# Antibody substitutions against a Coriobacteriales excisionase family protein

The target was an excisionase family DNA binding domain-containing protein from Coriobacteriales.

Target sequence: MDDTSTEHLLLTTRQAARYIGIGDEKVRELTEQKHNPLPVIYLPNARYPYYTKELIDKYFMSLAVPKIGEKNG

Starting Fv (chains H: and L:, each numbered sequentially; unprefixed residues belong to the target): VH: QVQLQESGPGLVKPSQTLSLTCSFSGFSSFASYYLVGWIRQPSGKGLEWLAHISGDDKKYYNPSLKSRLTISKDTSKNQVSLKITSVTAADTAVYFCARGHQYSPGSFDWGQGTLVTVSS VL: DIQMTQSTSSLSASVGDRVTITCRASQDLEEYLSWYQQKPGKAVKLLIYYADSLKSGVPSRFSGSGSGTDYTLTISSLQQEDFATYFCLQDGYRPLTFGQGTKLEIK

Predicted complex (target, then binder):
């Protein structure tokens, strides 16, 4: 059963990558970077982070830059 | 090339503390994204995860053994150590160290293991 | 703790055979499952990680599949060097837990 038929609040790295349209390794790179990391949620005892569509959407919208001058804060 | 080598006492008496050291080459072995851990295998039995430590010094222990385990690292020596207190015959096993990634699934490189026997 | 079960402890096969080894978990692993090869006197060798990803340098006759609680390692055409013990590891949740192993023996 594919992920498009089941809606999840918490996405694994693999599911987040599919939602964003990038590779798993890039999601891990964004999560691991020191400056402005992709926000994550850790469940108890989980080794790997989870994501939400809302956190992903907000993160990528925050990367938008206007071509001219200051814009949003 | 990063290689892992376990070092241990071979023989330990009951009630003593077992000390193990994992040595590896390469400065990147302690980058924050690496995990180094310990797994053991008693003769004829399955594998049991004991503990792991990350390059940023996060420590995790198997809850069934946590009161007896201490994991630590020495970055200047490229070493990770495990101590197991109050050993019994049940602690007789081959002990492996393994290095993986804190954020990448399932990619552990293992050492060859060192046998520790607990006997009077 | 997540229980990992390999129901077959020993399996006999001949060179050229297709072999499958199964691993079952007590709860959904979300594909955080790896397969390892263990031979006496040798370092434990990673074959498959993240359920279906082949480790670089591992022959393509090895493949992994599965999701949820059920996972399978397949060797499509068994070679002489493939006689070993194979075990699964779930590494998604602490404590990390292993299957008991399946020893693959020459028939």
């Amino acid at each position: 059963m594919d992920d498009t038929s089941t809606e999840h609040l918490l996405l694994t790295t693999r599911q987040a990558a599919r939602y964003i349209g990038i590779g798993d390794e890039k999601v891990r790179e964004l999560t691991e970077q020191k400056h402005n990391p992709l926000p994550v949620i850790y469940l108890p005892n989980a080794r790997y982070p989870y994501y939400t569509k809302e956190l992903i959407d907000k993160y990528f919208m925050s990367l938008a830059v206007p071509k001219i001058g200051e814009k949003n804060g | 090339q990063v290689q892992l080598q376990e070092s241990g006492p071979g023989l330990v008496k009951p009630s003593q503390t077992l000390s193990l050291t994992c040595s590896f080459s390469g400065f990147s072995s302690f980058a924050s994204y690496y995990l180094v851990g310990w797994i053991r295998q008693p003769s004829g039995k399955g594998l049991e995860w004991l503990a792991h430590i990350s390059g940023d010094d996060k420590k995790y222990y198997n809850p069934s053994l946590k009161s007896r385990l201490t994991i630590s690292k020495d970055t200047s020596k490229n070493q990770v150590s495990l101590k197991i207190t109050s050993v019994t015959a049940a602690d007789t096993a081959v002990y492996f160290c393994a290095r993986g990634h804190q954020y990448s699934p399932g990619s552990f490189d293992w050492g060859q293991g060192t046998l520790v026997t607990v006997s009077s | 703790d997540i229980q990992m079960t390999q129901s077959t402890s020993s399996l006999s096969a001949s060179v050229g055979d297709r072999v499958t080894i199964t691993c079952r978990a007590s709860q959904d692993l979300e594909e955080y499952l790896s397969w390892y090869q263990q031979k006496p006197g040798k370092a434990v060798k990673l074959l498959i990680y993240y359920a279906d990803s082949l480790k670089s340098g591992v022959p393509s006759r090895f493949s992994g599949s599965g999701s949820g609680t059920d996972y399978t390692l397949t060797i499509s055409s068994l070679q002489q060097e493939d006689f070993a013990t194979y075990f699964c590891l779930q590494d998604g949740y602490r404590p990390l837990t292993f299957g008991q192993g399946t020893k693959l023996e020459i028939k």

All structures and binding outcomes here were predicted, and none was measured.

## The light-chain loops

The first mutant, L:Y32H with L:G92N and L:Y93M, was disfavored by the calculation relative to the starting design. Originally L:Y32 lay against Y48, L:G92 shared a backbone hydrogen bond with R47, and L:Y93 touched A46 and hydrogen-bonded to Y50. The mutant could not be placed reliably, leaving the responsible substitution unknown.

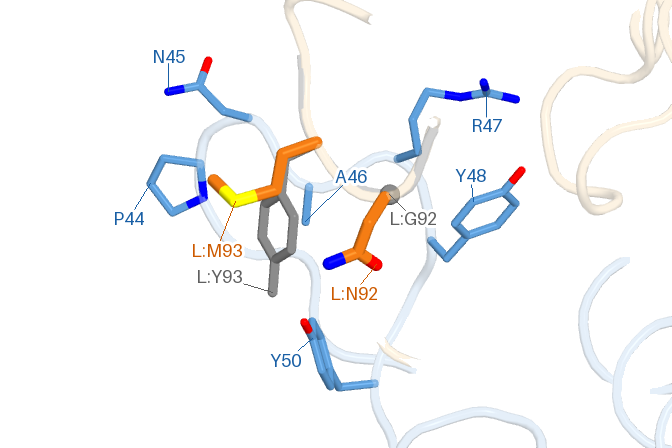
L:G92N and L:Y93M beside target residues P44 to Y48 and Y50, with old side chains gray, new ones orange and the target blue. These views use one predicted model apiece and draw its polar contacts as dashes; the description keeps to bonds found in a majority of the models.

L:R94N, in CDR-L3, left the calculation essentially indifferent. Asparagine kept the backbone bond to N45 and the packing on R47 but lost a bond to the A46 backbone. Arginine thus seemed dispensable, though the starting design remained the incumbent.

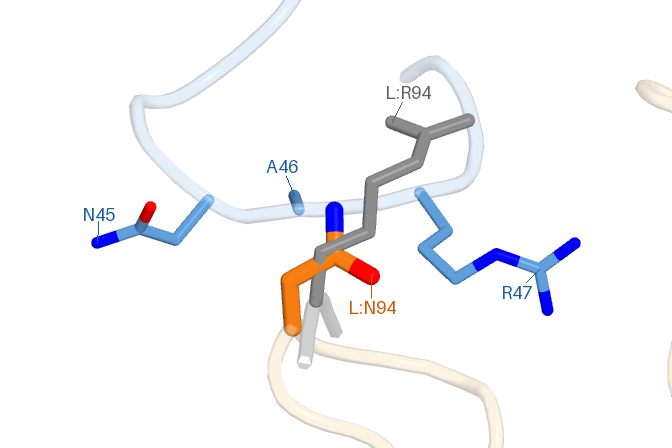
L:R94N with target N45, A46 and R47.

The calculation favored L:E30Y, in CDR-L1, making it the incumbent. Glutamate had touched T12 and Y50 and hydrogen-bonded to the latter. Tyrosine gave up that bond but extended the packing to H8, while L:Y32 also settled against T12. Broader coverage by the ring probably outweighed the losses, which included bonds between L:Y50 and R14.

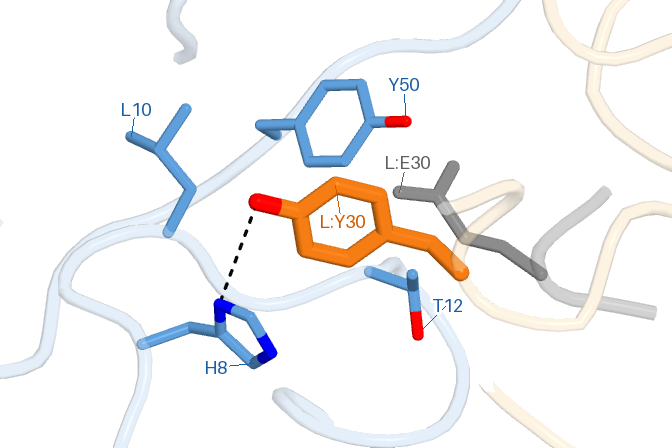
L:E30Y with target H8, L10, T12 and Y50.

Combining L:Y30W, L:Y50V and L:S53N was strongly disfavored. The changes enlarged the new ring, removed a CDR-L2 tyrosine that bonded to T12 and lay on R14, and altered a serine grazing R14. No dependable binding geometry emerged to separate their effects.

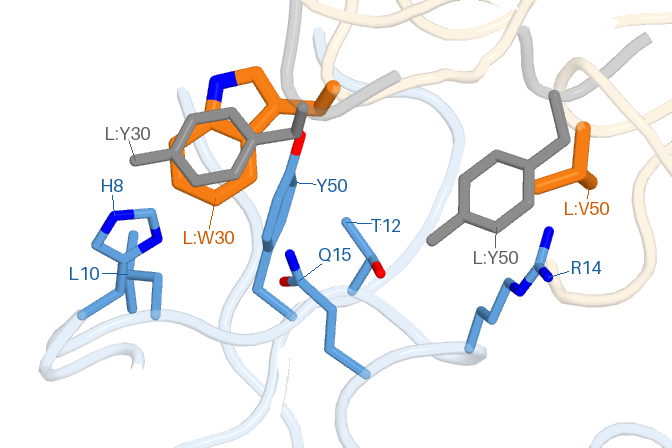
L:Y30W and L:Y50V near target H8, L10, T12, R14, Q15 and Y50.

## CDR-H3 and the neighboring light chain

H:Y103R with L:Y30N and L:Y93E was disfavored. In CDR-H3, arginine traded tyrosine's packing on R28 and E32 for salt bridges to E25 and E32. L:N30 bonded to Y50 and touched T12 but missed H8, and L:E93 rested on N45 instead of L43 and A46. The new charge pairs apparently failed to repay the lost aromatic packing.

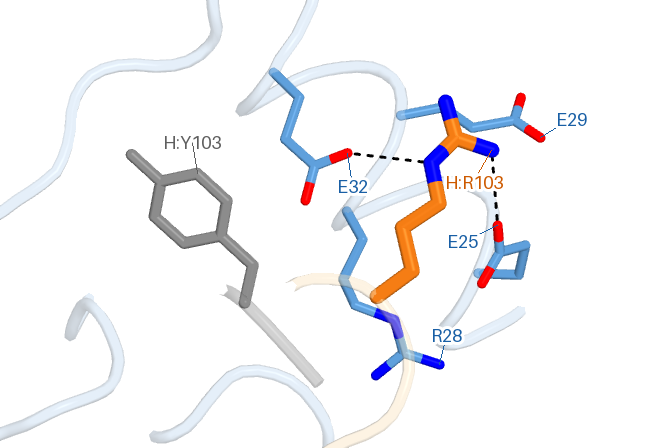
H:Y103R with target E25, R28, E29 and E32, the old binder laid onto the new pose.

The calculation had no real preference between the incumbent and a mutant carrying H:Y103E, H:G106R and L:Y30R, which was set aside. H:E103 bonded to Y42 but sat near the like charge of E32. H:R106 formed a salt bridge to E25, where glycine had only brushed Y48. L:R30 lost the Y50 contact, kept H8 and T12, and bonded to Q15 and the L10 backbone. Gains and penalties may have cancelled.

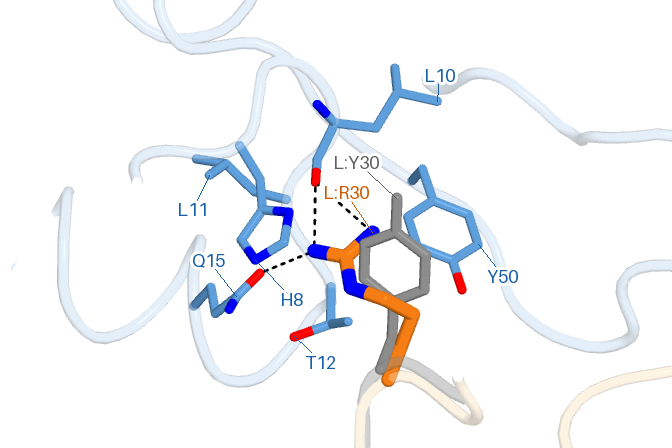
L:Y30R with target H8, L10, L11, T12, Q15 and Y50.

Together, H:H101S, L:Y50H and L:R94N were favored, and all were carried forward. H:S101 lost histidine's backbone bond to R47. L:H50 stayed against R14, exchanging a bond to T12 for one from its own backbone to R14. L:N94 added a hydrogen bond to R47, and L:L96 packed there too, although the salt bridge between L:D91 and R47 disappeared. Since L:R94N alone had been neutral in the starting design, the gain could not simply be credited to it.

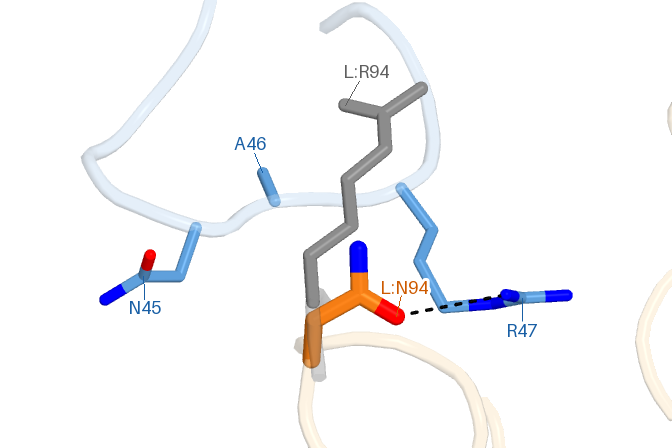
L:R94N beside target N45, A46 and R47.

## The light-chain face and its heavy-chain border

A mutant bearing L:H50Y, L:S53T and L:Y93S was disfavored by the calculation. Both CDR-L2 replacements preserved their contacts with R14, whereas L:S93 barely reached the target, abandoning the packing on L43 and A46. Losing that ring was a plausible cause, though it was not tested alone.

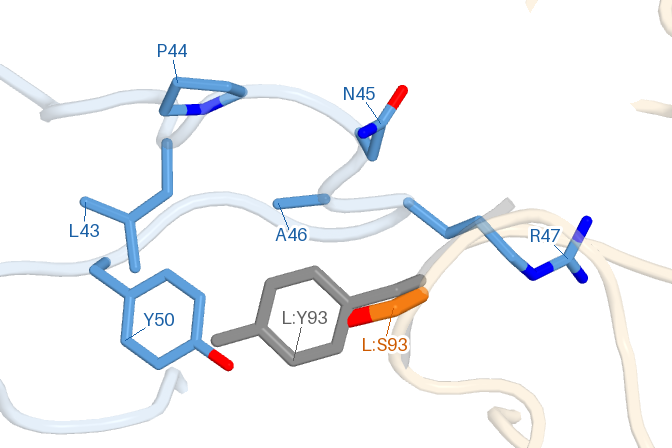
L:Y93S with target residues L43 to R47 and Y50.

L:Y30P was also disfavored. Proline only skimmed T12 and Y50 and did not reach H8, and L:Y93 lost contact with L43. This single substitution suggested that position L:30 needed a side chain long enough to span the patch, although proline may also have constrained the loop.

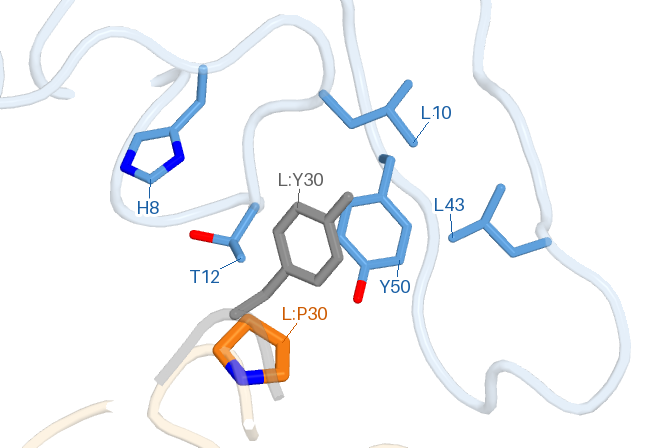
L:Y30P with target H8, L10, T12, L43 and Y50.

L:E31N, L:Y32M and L:D91E were heavily disfavored as a set. L:E31 had been peripheral, but L:Y32 covered T12 and Y48, and L:D91 hydrogen-bonded to R47 and Y48. The prediction settled on no trustworthy arrangement, so disruption around Y48 remained a conjecture.

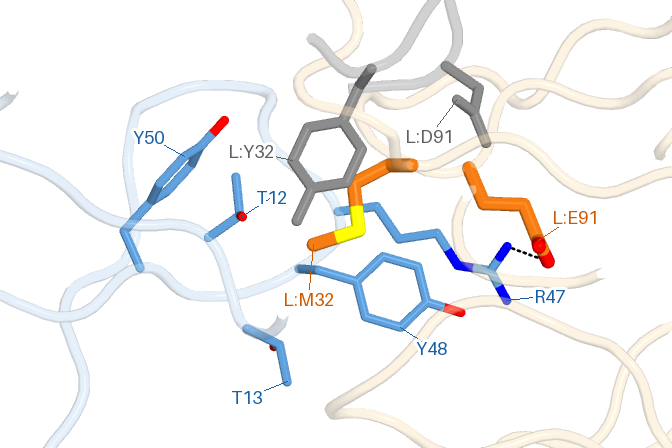
L:Y32M and L:D91E near target T12, T13, R47, Y48 and Y50.

The combination of L:Y30L, L:H50T and L:D52T was disfavored by a wide margin. It removed the ring spanning H8, T12 and Y50, the histidine lying on R14, and the aspartate paired with R14's charge. Weakening neighboring patches together may have been too costly, but the mutant's position was too uncertain to tell.

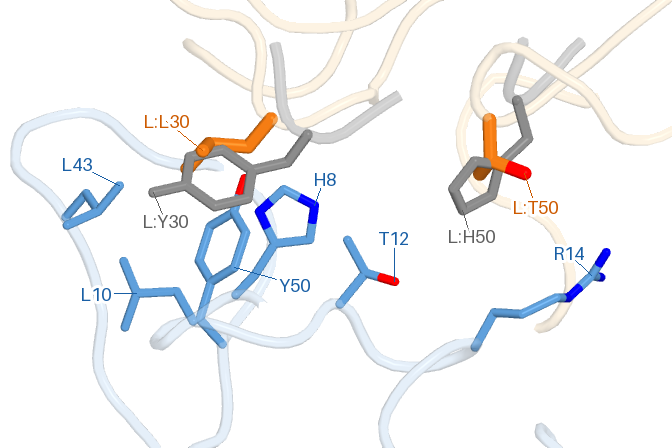
L:Y30L and L:H50T near target H8, L10, T12, R14, L43 and Y50.

The calculation disfavored H:L35D with L:D28Y and L:Y32I. Both formerly marginal positions gained contacts: H:D35 formed a salt bridge with R47, and L:Y28 bonded to H8. L:I32 still packed on T12 and Y48. Elsewhere, however, R14 lost its salt bridge to L:D52 and its bond to the L:H50 backbone, which perhaps outweighed the additions.

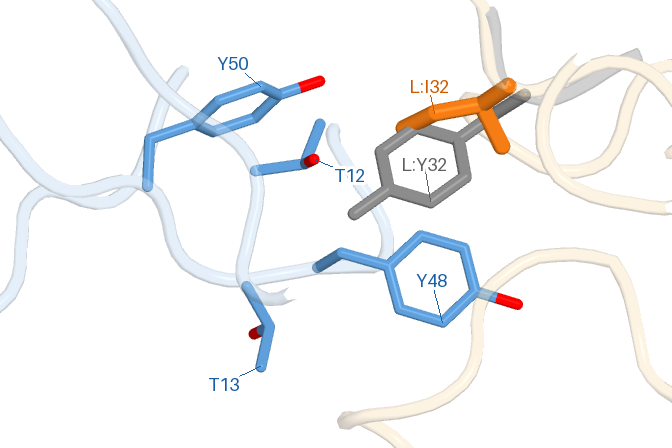
L:Y32I with target T12, T13, Y48 and Y50.

H:P105L, L:H50F and L:L96N, made together, were sharply disfavored. The replaced residues had rested on Y48, R14 and R47, respectively. Proline's rigidity, histidine's polarity or leucine's nonpolar surface could each have mattered, and no credible complex was obtained to distinguish them.

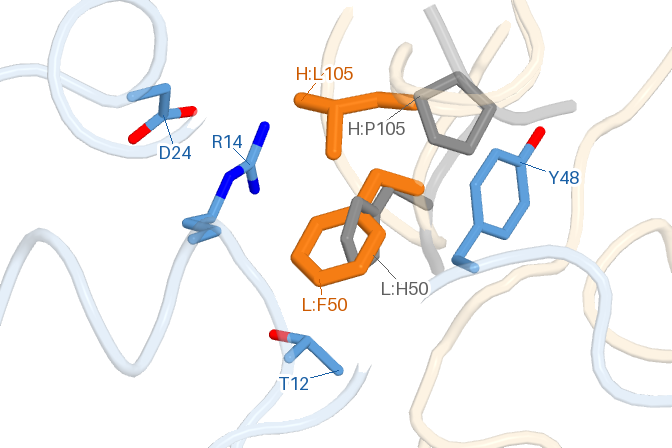
L:H50F and H:P105L near target T12, R14, D24 and Y48.

## The CDR-H3 loop

H:Y103H was favored by the calculation and became the incumbent. Like tyrosine, histidine packed on R28 and hydrogen-bonded to E32, but it also packed on E32 and bonded to R28 through its backbone. H:Q102 engaged R47 and Y48, and L:D91 recovered its salt bridge to R47, while L:N94 lost its bond to that residue. The smaller polar ring may have let the loop seat more closely.

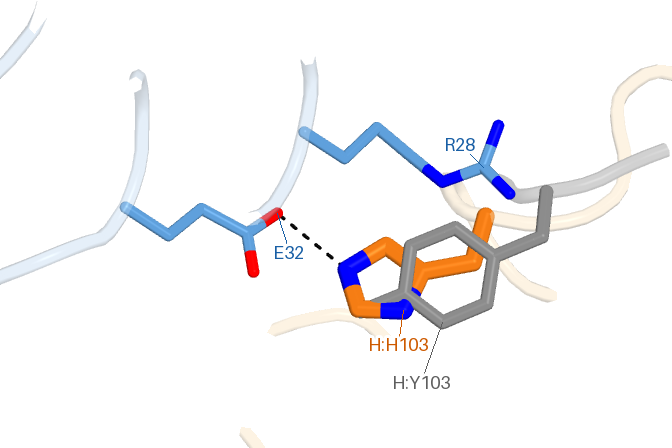
H:Y103H with target R28 and E32.

H:G100S was neither favored nor disfavored, and was not retained. Serine hydrogen-bonded to R47 where glycine had made no stable contact. The contacts did not explain why this brought no benefit.

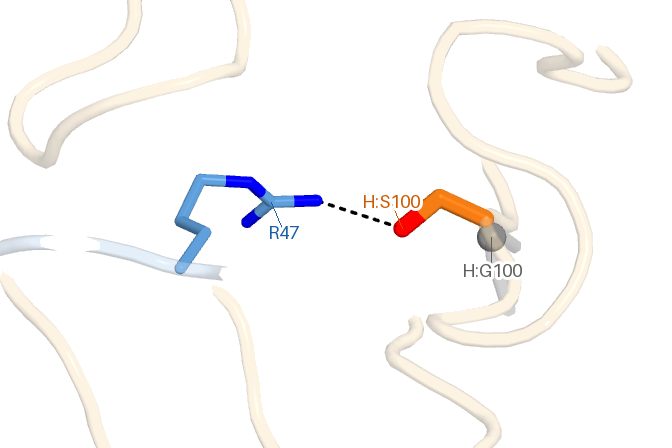
H:G100S with target R47.

## The interface as a whole

The best design carried H:H101S, H:Y103H, L:E30Y, L:Y50H and L:R94N. The calculation favored it strongly over the starting Fv, although its interface was predicted with only moderate confidence.

Final sequence: VH: QVQLQESGPGLVKPSQTLSLTCSFSGFSSFASYYLVGWIRQPSGKGLEWLAHISGDDKKYYNPSLKSRLTISKDTSKNQVSLKITSVTAADTAVYFCARGSQHSPGSFDWGQGTLVTVSS VL: DIQMTQSTSSLSASVGDRVTITCRASQDLYEYLSWYQQKPGKAVKLLIYHADSLKSGVPSRFSGSGSGTDYTLTISSLQQEDFATYFCLQDGYNPLTFGQGTKLEIK

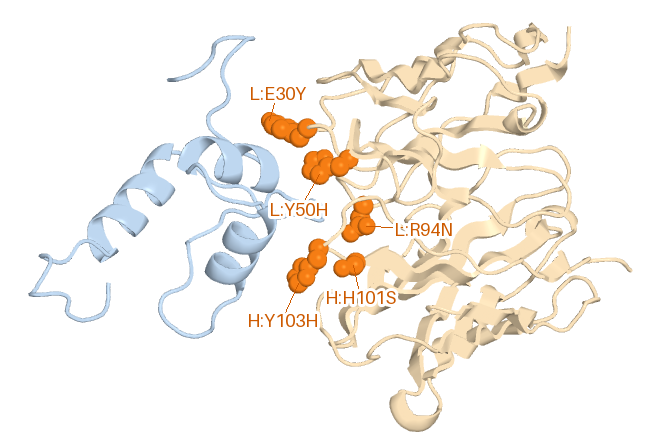
The final complex, with the target pale blue, the binder pale orange and side chains differing from the start as orange spheres.

The predictions favored a binder that surrounded the target loop from N45 to Y48. L:D91 supplied a carboxylate for R47, L:G92 and L:N94 made backbone bonds, and L:Y32, L:Y93, L:L96 and H:P105 provided aromatic or nonpolar packing. On the helical R14, the preferred design placed histidine at L:50, acids at L:31 and L:52, and a hydroxyl at L:53. These assignments rested largely on modelled contacts and combined substitutions.

Single substitutions gave the clearest preferences: tyrosine at L:30, spanning H8, T12 and Y50, and histidine at H:103, against R28 and E32. The calculation argued against proline at L:30 and, less specifically, against combinations that replaced L:Y32 or L:Y93 or stripped R14 of its partners. Added salt bridges and hydrogen bonds did not by themselves ensure better predicted binding.